Client: The target is an AMP-binding enzyme from Nocardia coubleae.

Target sequence: MILRGGFNVYPTEVEAALMRHPRIAQVAVIGVPDEHYGEEIVAVVVPDGEVSEQEVIDFARSRVAKYKYPRRVEFVTELPLGPTHKVLKRELRQRFGSGE

Starting binder: SAQLEADIRELRALINELRRNIAELRAQRRGRASEAQRAAEERVAMQIPFLIDIAREVRAEGDSADIREIERELEALRVQINRLMAQ

Consultant: Every structure and outcome here comes from computation, so the verdicts reflect predictions rather than measured affinities.

Client: Does the Glu10Asp + Ile70Val variant retain less affinity for the target than the starting binder?

Consultant: No, it is predicted to hold more. Glu10, in the binder's first helix, rests against target Ala65, which the shorter aspartate only grazes. Position 70, in the third helix, makes no lasting target contact with either side chain. The contacts don't explain the gain, and neither mutation can be credited alone. This variant becomes the parent sequence.

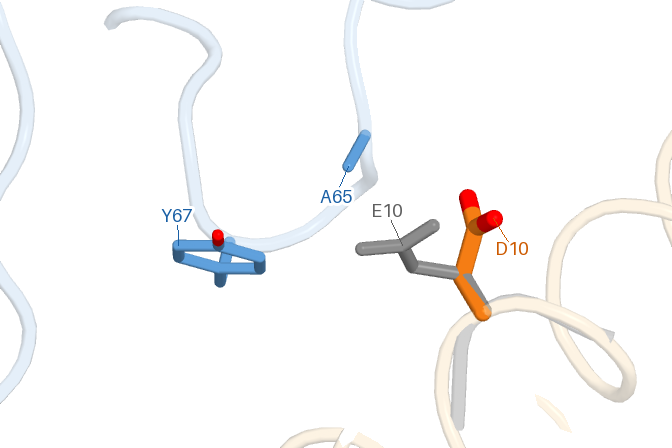
Glu10Asp near target Ala65 and Tyr67, with the old side chain gray, the new one orange and target residues blue. Here and below, any dashes link polar atoms that lie close in one sampled model; the description keeps to bonds found in a majority of the models.

Client: Can I order Glu61Met without worrying about losing binding?

Consultant: No, predicted binding drops. Binder Glu61, in the second helix, forms salt bridges with target Arg61 and Lys66. Uncharged methionine hardly reaches either. Binder Arg43 gains packing against target Gly6, but that apparently cannot replace the charge pairing.

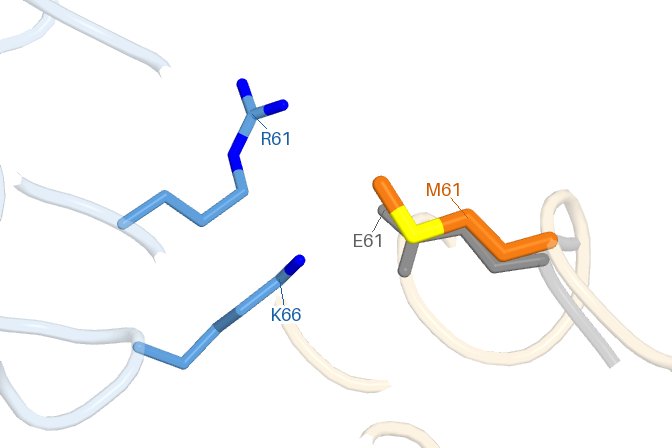
Glu61Met with target Arg61 and Lys66.

Client: Would Gln47Ile + Asp53Ala hurt how this binder sticks to the target?

Consultant: Yes, it's predicted to hurt badly. Both sit in the second helix. Gln47 hydrogen-bonds to the backbone of target Gly6 and lies against Gly6 and Phe7, while Asp53 hydrogen-bonds to target Tyr37. Neither new side chain can make such bonds, and the model finds no reliable placement for the binder. This pair alone can't show which loss matters more.

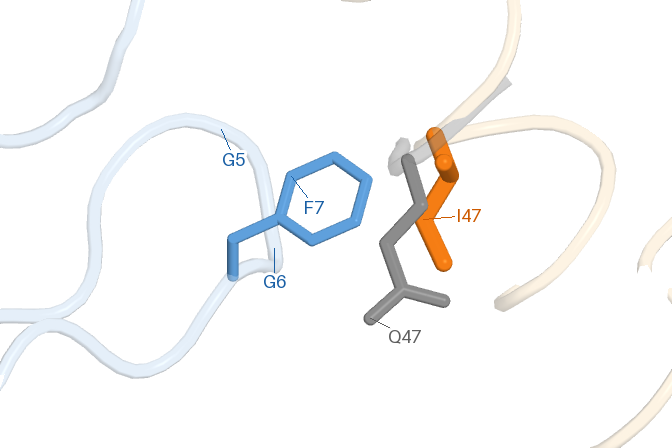
Gln47Ile beside target Gly5, Gly6 and Phe7.

Client: Does Gln3Tyr + Glu61Gln leave binding unchanged?

Consultant: No, computed binding goes down. In the first helix, Gln3 only brushes target Arg61 and Ser62, whereas tyrosine settles against Ser62. Gln61 trades the glutamate's salt bridges for a hydrogen bond to target Arg61. Binder Asp7 and Glu57 pick up salt bridges to target Arg61 and Lys66, respectively. The missing charge at 61 may still be the cost, though the tyrosine could contribute.

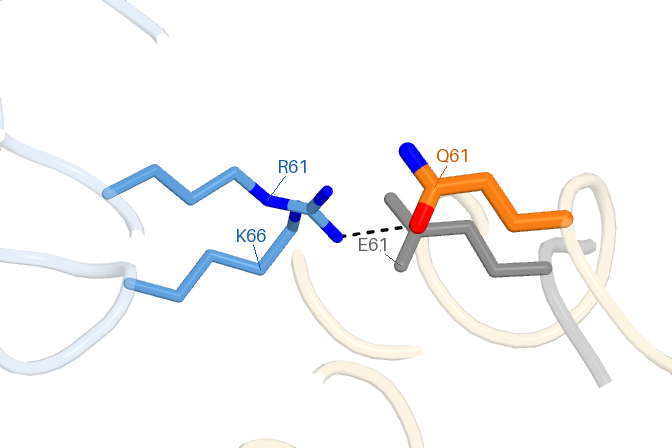
Glu61Gln with target Arg61 and Lys66.

Client: Does the Glu61Phe variant retain less affinity than the parent sequence?

Consultant: Yes, it is predicted to retain less. The salt bridges from binder position 61 vanish, and the ring makes only glancing contact with target Arg61. New contacts elsewhere, including binder Asp7 with target Lys66 and binder Glu57 with target Tyr69, don't make up the difference. Hydrophobic bulk seems a poor match for this positive patch.

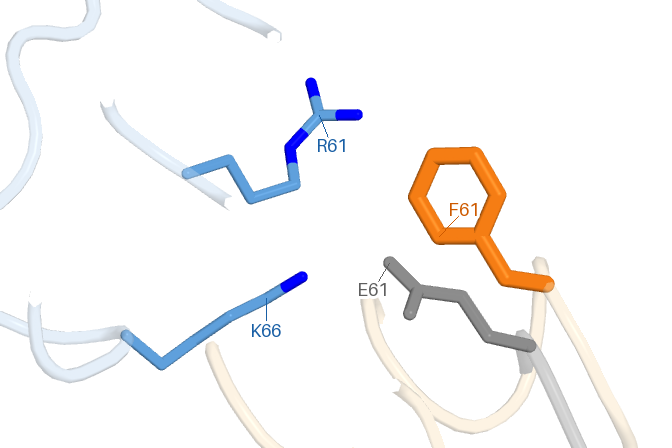
Glu61Phe with target Arg61 and Lys66.

Client: Can I order Glu57Gln without worrying about losing binding?

Consultant: No, binding is expected to drop. Glu57, a helical turn from binder Glu61, lies along target Lys66 and forms a salt bridge with target Arg71. Glutamine is about the same size and keeps the packing but loses the bridge, which suggests that the charge matters.

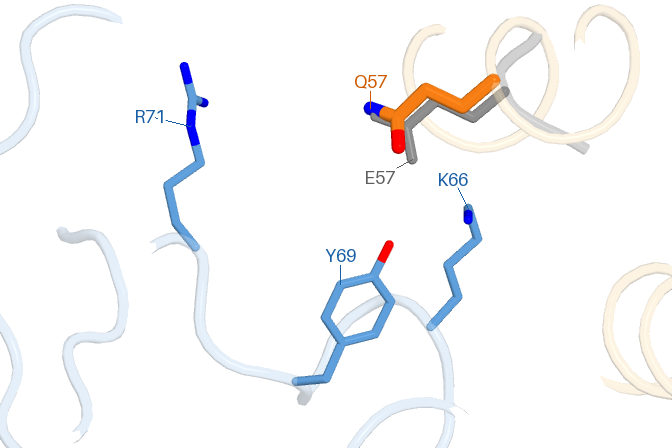
Glu57Gln among target Lys66, Tyr69 and Arg71.

Client: Would Leu14Val + Arg43Glu hurt how the binder sticks?

Consultant: Yes, the predicted damage is large. Leu14 reaches from the first helix to target Phe7 and Tyr67. Arg43, in the second, hydrogen-bonds to target Asn8 and the Gly6 backbone. With a shorter side chain at 14 and a reversed charge at 43, no convincing complex emerges. Either mutation could be responsible.

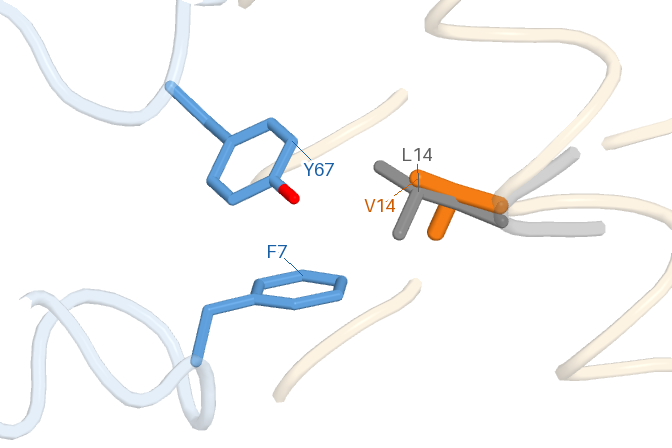
Leu14Val facing target Phe7 and Tyr67.

Client: Does Gln47Ile by itself leave binding unchanged?

Consultant: No, predicted binding falls sharply. Even with binder Asp53 intact, the model cannot place the binder with confidence. Target Gly6 has no side chain, leaving its backbone accessible to glutamine's amide. Isoleucine cannot supply that hydrogen bond, and its branched shape may also fit poorly against the loop.

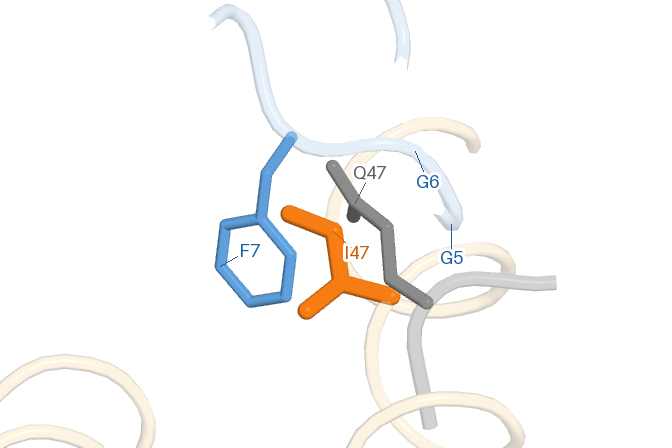
Gln47Ile on its own, beside target Gly5, Gly6 and Phe7.

Client: Does the Arg43His + Glu57Arg variant retain less affinity than the parent sequence?

Consultant: Yes, far less by prediction, and its position on the target becomes uncertain. Histidine may be too short for Arg43's hydrogen bonds to target Gly6 and Asn8. Arginine at 57 would put a positive charge where glutamate meets target Lys66 and Arg71. Repulsion is a plausible cause, but the two effects aren't separated.

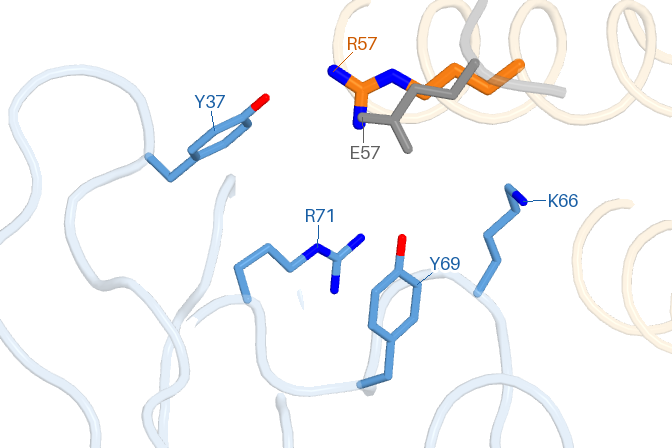
Glu57Arg among target Tyr37, Lys66, Tyr69 and Arg71.

Client: Can I order Leu14Ala + Glu61Arg without worrying about losing binding?

Consultant: No, expect a steep drop in binding. Ala14 loses leucine's hold on target Phe7 and Tyr67, and the binder's new arginine sits close to the like charges of target Arg61 and Lys66. Binder Val58 also leaves Lys66, although Asp7 pairs with that lysine and Ile54 gains contact with target Tyr67. Both lost packing and repulsion probably contribute.

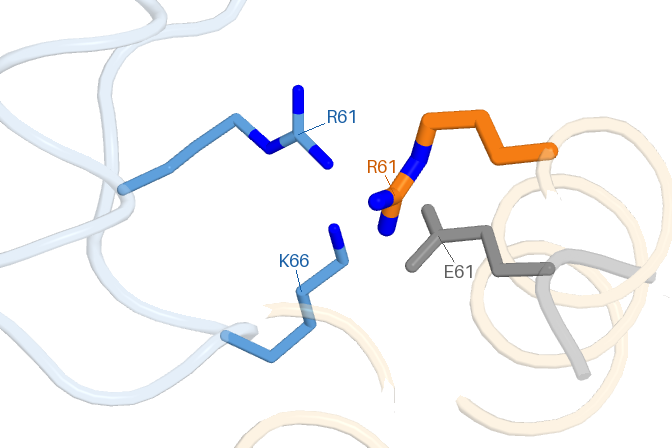
Glu61Arg with target Arg61 and Lys66.

Client: Would Glu57Asp hurt how the binder sticks?

Consultant: Yes, it's predicted to hurt. Aspartate keeps the salt bridge to target Arg71 but, being a carbon shorter, no longer lies along target Lys66. Binder Asp7 gains a bridge to that lysine without rescuing the variant. Taken with Glu57Gln, this suggests the position needs both glutamate's charge and its length.

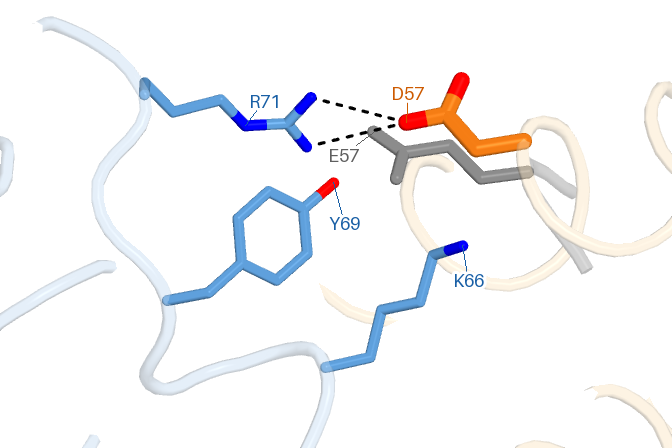
Glu57Asp among target Lys66, Tyr69 and Arg71.

Client: Does Leu14Tyr + Phe50Asp leave binding unchanged?

Consultant: No, modelled binding goes down a long way, with no dependable bound arrangement. Phe50, midway along the second helix, nestles among target Arg4, Gly5, Phe7, Tyr37 and Tyr67. Aspartate would put a small, charged group into that largely aromatic site, while tyrosine at 14 might crowd target Phe7 and Tyr67. The blame can't be assigned to just one.

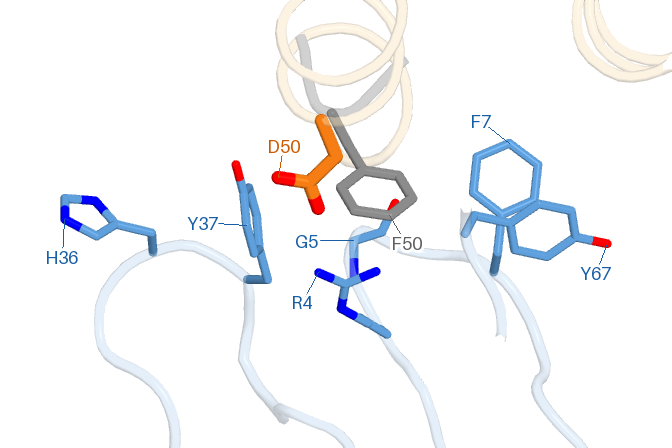
Phe50Asp, with the variant laid onto the parent sequence's pose, among target Arg4, Gly5, Phe7, His36, Tyr37 and Tyr67.

Client: Does the Phe50Met variant retain less affinity than the parent sequence?

Consultant: Yes, it retains less in the prediction. Methionine still meets target Arg4, Phe7, Tyr37 and Tyr67, but misses Gly5. Elsewhere, binder Asp7 engages target Lys66 as Val58 lets go of it, and Ile54 reaches target Tyr67. A flexible hydrophobic chain seems to fill this site less well than a flat ring.

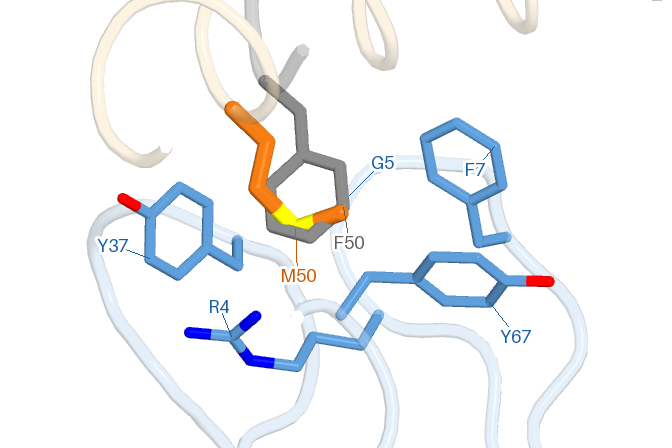
Phe50Met among target Arg4, Gly5, Phe7, Tyr37 and Tyr67.

Client: Can I order Ile54Arg + Glu61Gln without worrying about losing binding?

Consultant: No, predicted binding drops severely, and the binder has no well-defined placement. Ile54, in the second helix, presses against target Lys66. Arginine would bring positive charge beside that lysine just as Gln61 gives up the salt bridges to it and target Arg61. The earlier variant containing Gln61 suffers less, which hints at Arg54 without isolating it.

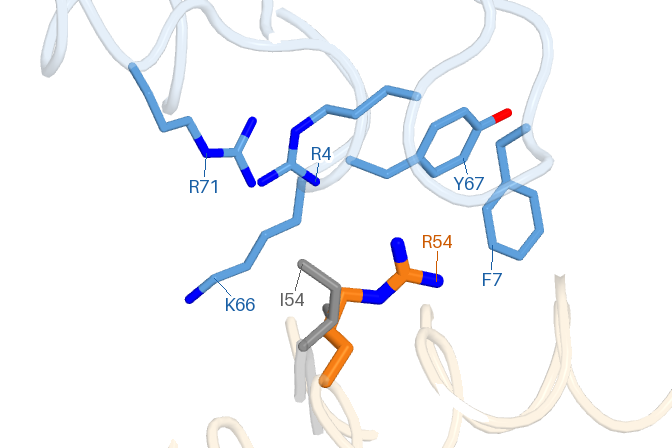
Ile54Arg among target Arg4, Phe7, Lys66, Tyr67 and Arg71.

Client: Would Leu51Gln hurt how the binder sticks?

Consultant: Yes, it's predicted to hurt a great deal. Leu51, next to binder Phe50, sits against the ring of target Phe7. With polar glutamine there, the model no longer settles on a credible complex. That modest-looking contact probably needs to stay hydrophobic, though leucine may also support the binder's own fold.

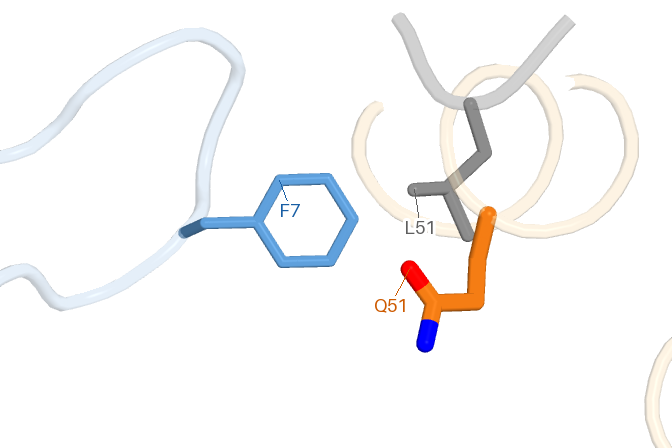
Leu51Gln next to target Phe7.

Client: Does Met46Ile leave binding unchanged?

Consultant: No, predicted binding goes up. Met46, in the second helix, lies over target Gly5 and Gly6, while isoleucine contacts only Gly5. Binder Glu17 now meets target Phe7 and Ile54 meets target Tyr67, but Arg43 loses its hydrogen bonds to target Gly6 and Asn8. The compact side chain may let the helices seat better against the aromatic residues. This variant becomes the parent sequence.

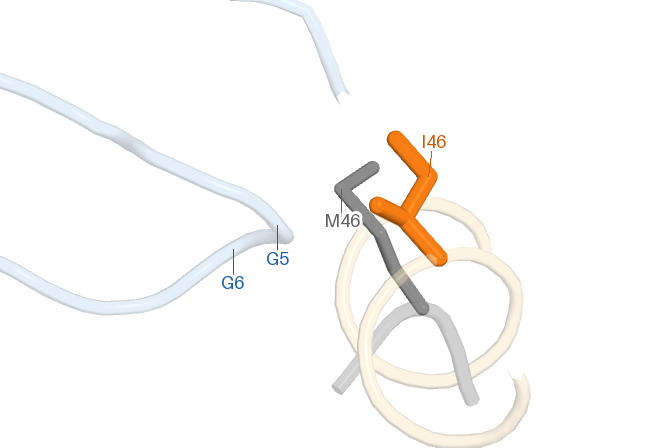
Met46Ile over target Gly5 and Gly6.

Client: Which design comes out best overall?

Consultant: The one carrying Glu10Asp + Met46Ile + Ile70Val. It is predicted to bind far better than the starting binder, and its interface is modelled with confidence.

Final sequence: SAQLEADIRDLRALINELRRNIAELRAQRRGRASEAQRAAEERVAIQIPFLIDIAREVRAEGDSADIREVERELEALRVQINRLMAQ

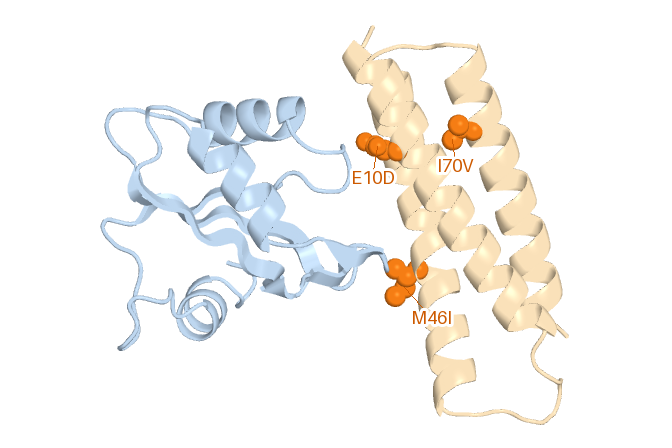
The whole final complex, with the target pale blue, the binder pale orange and the side chains that differ from the start as orange spheres.

Client: So what does this target want from a binder?

Consultant: The predictions favor a hydrophobic center built around target Phe7 and Tyr67, with an aromatic ring at binder position 50 and leucine at 51. Leu14 and Ile54 complete that patch, though they are only ever changed alongside other mutations. At the target's glycine loop, the predictions favor Gln47 for its backbone hydrogen bond and isoleucine over methionine at 46. Binder Asp53 keeps its hydrogen bond to target Tyr37, while Arg43's bonds appear dispensable.

Facing target Arg61, Lys66 and Arg71, glutamate is favored at binder positions 57 and 61, with Asp7 and Val58 also resting against the lysine. The changes to avoid, by these predictions, are neutral or positive replacements for those glutamates, a shorter acid at 57, loss of the amide at 47, and small or polar side chains in the hydrophobic center.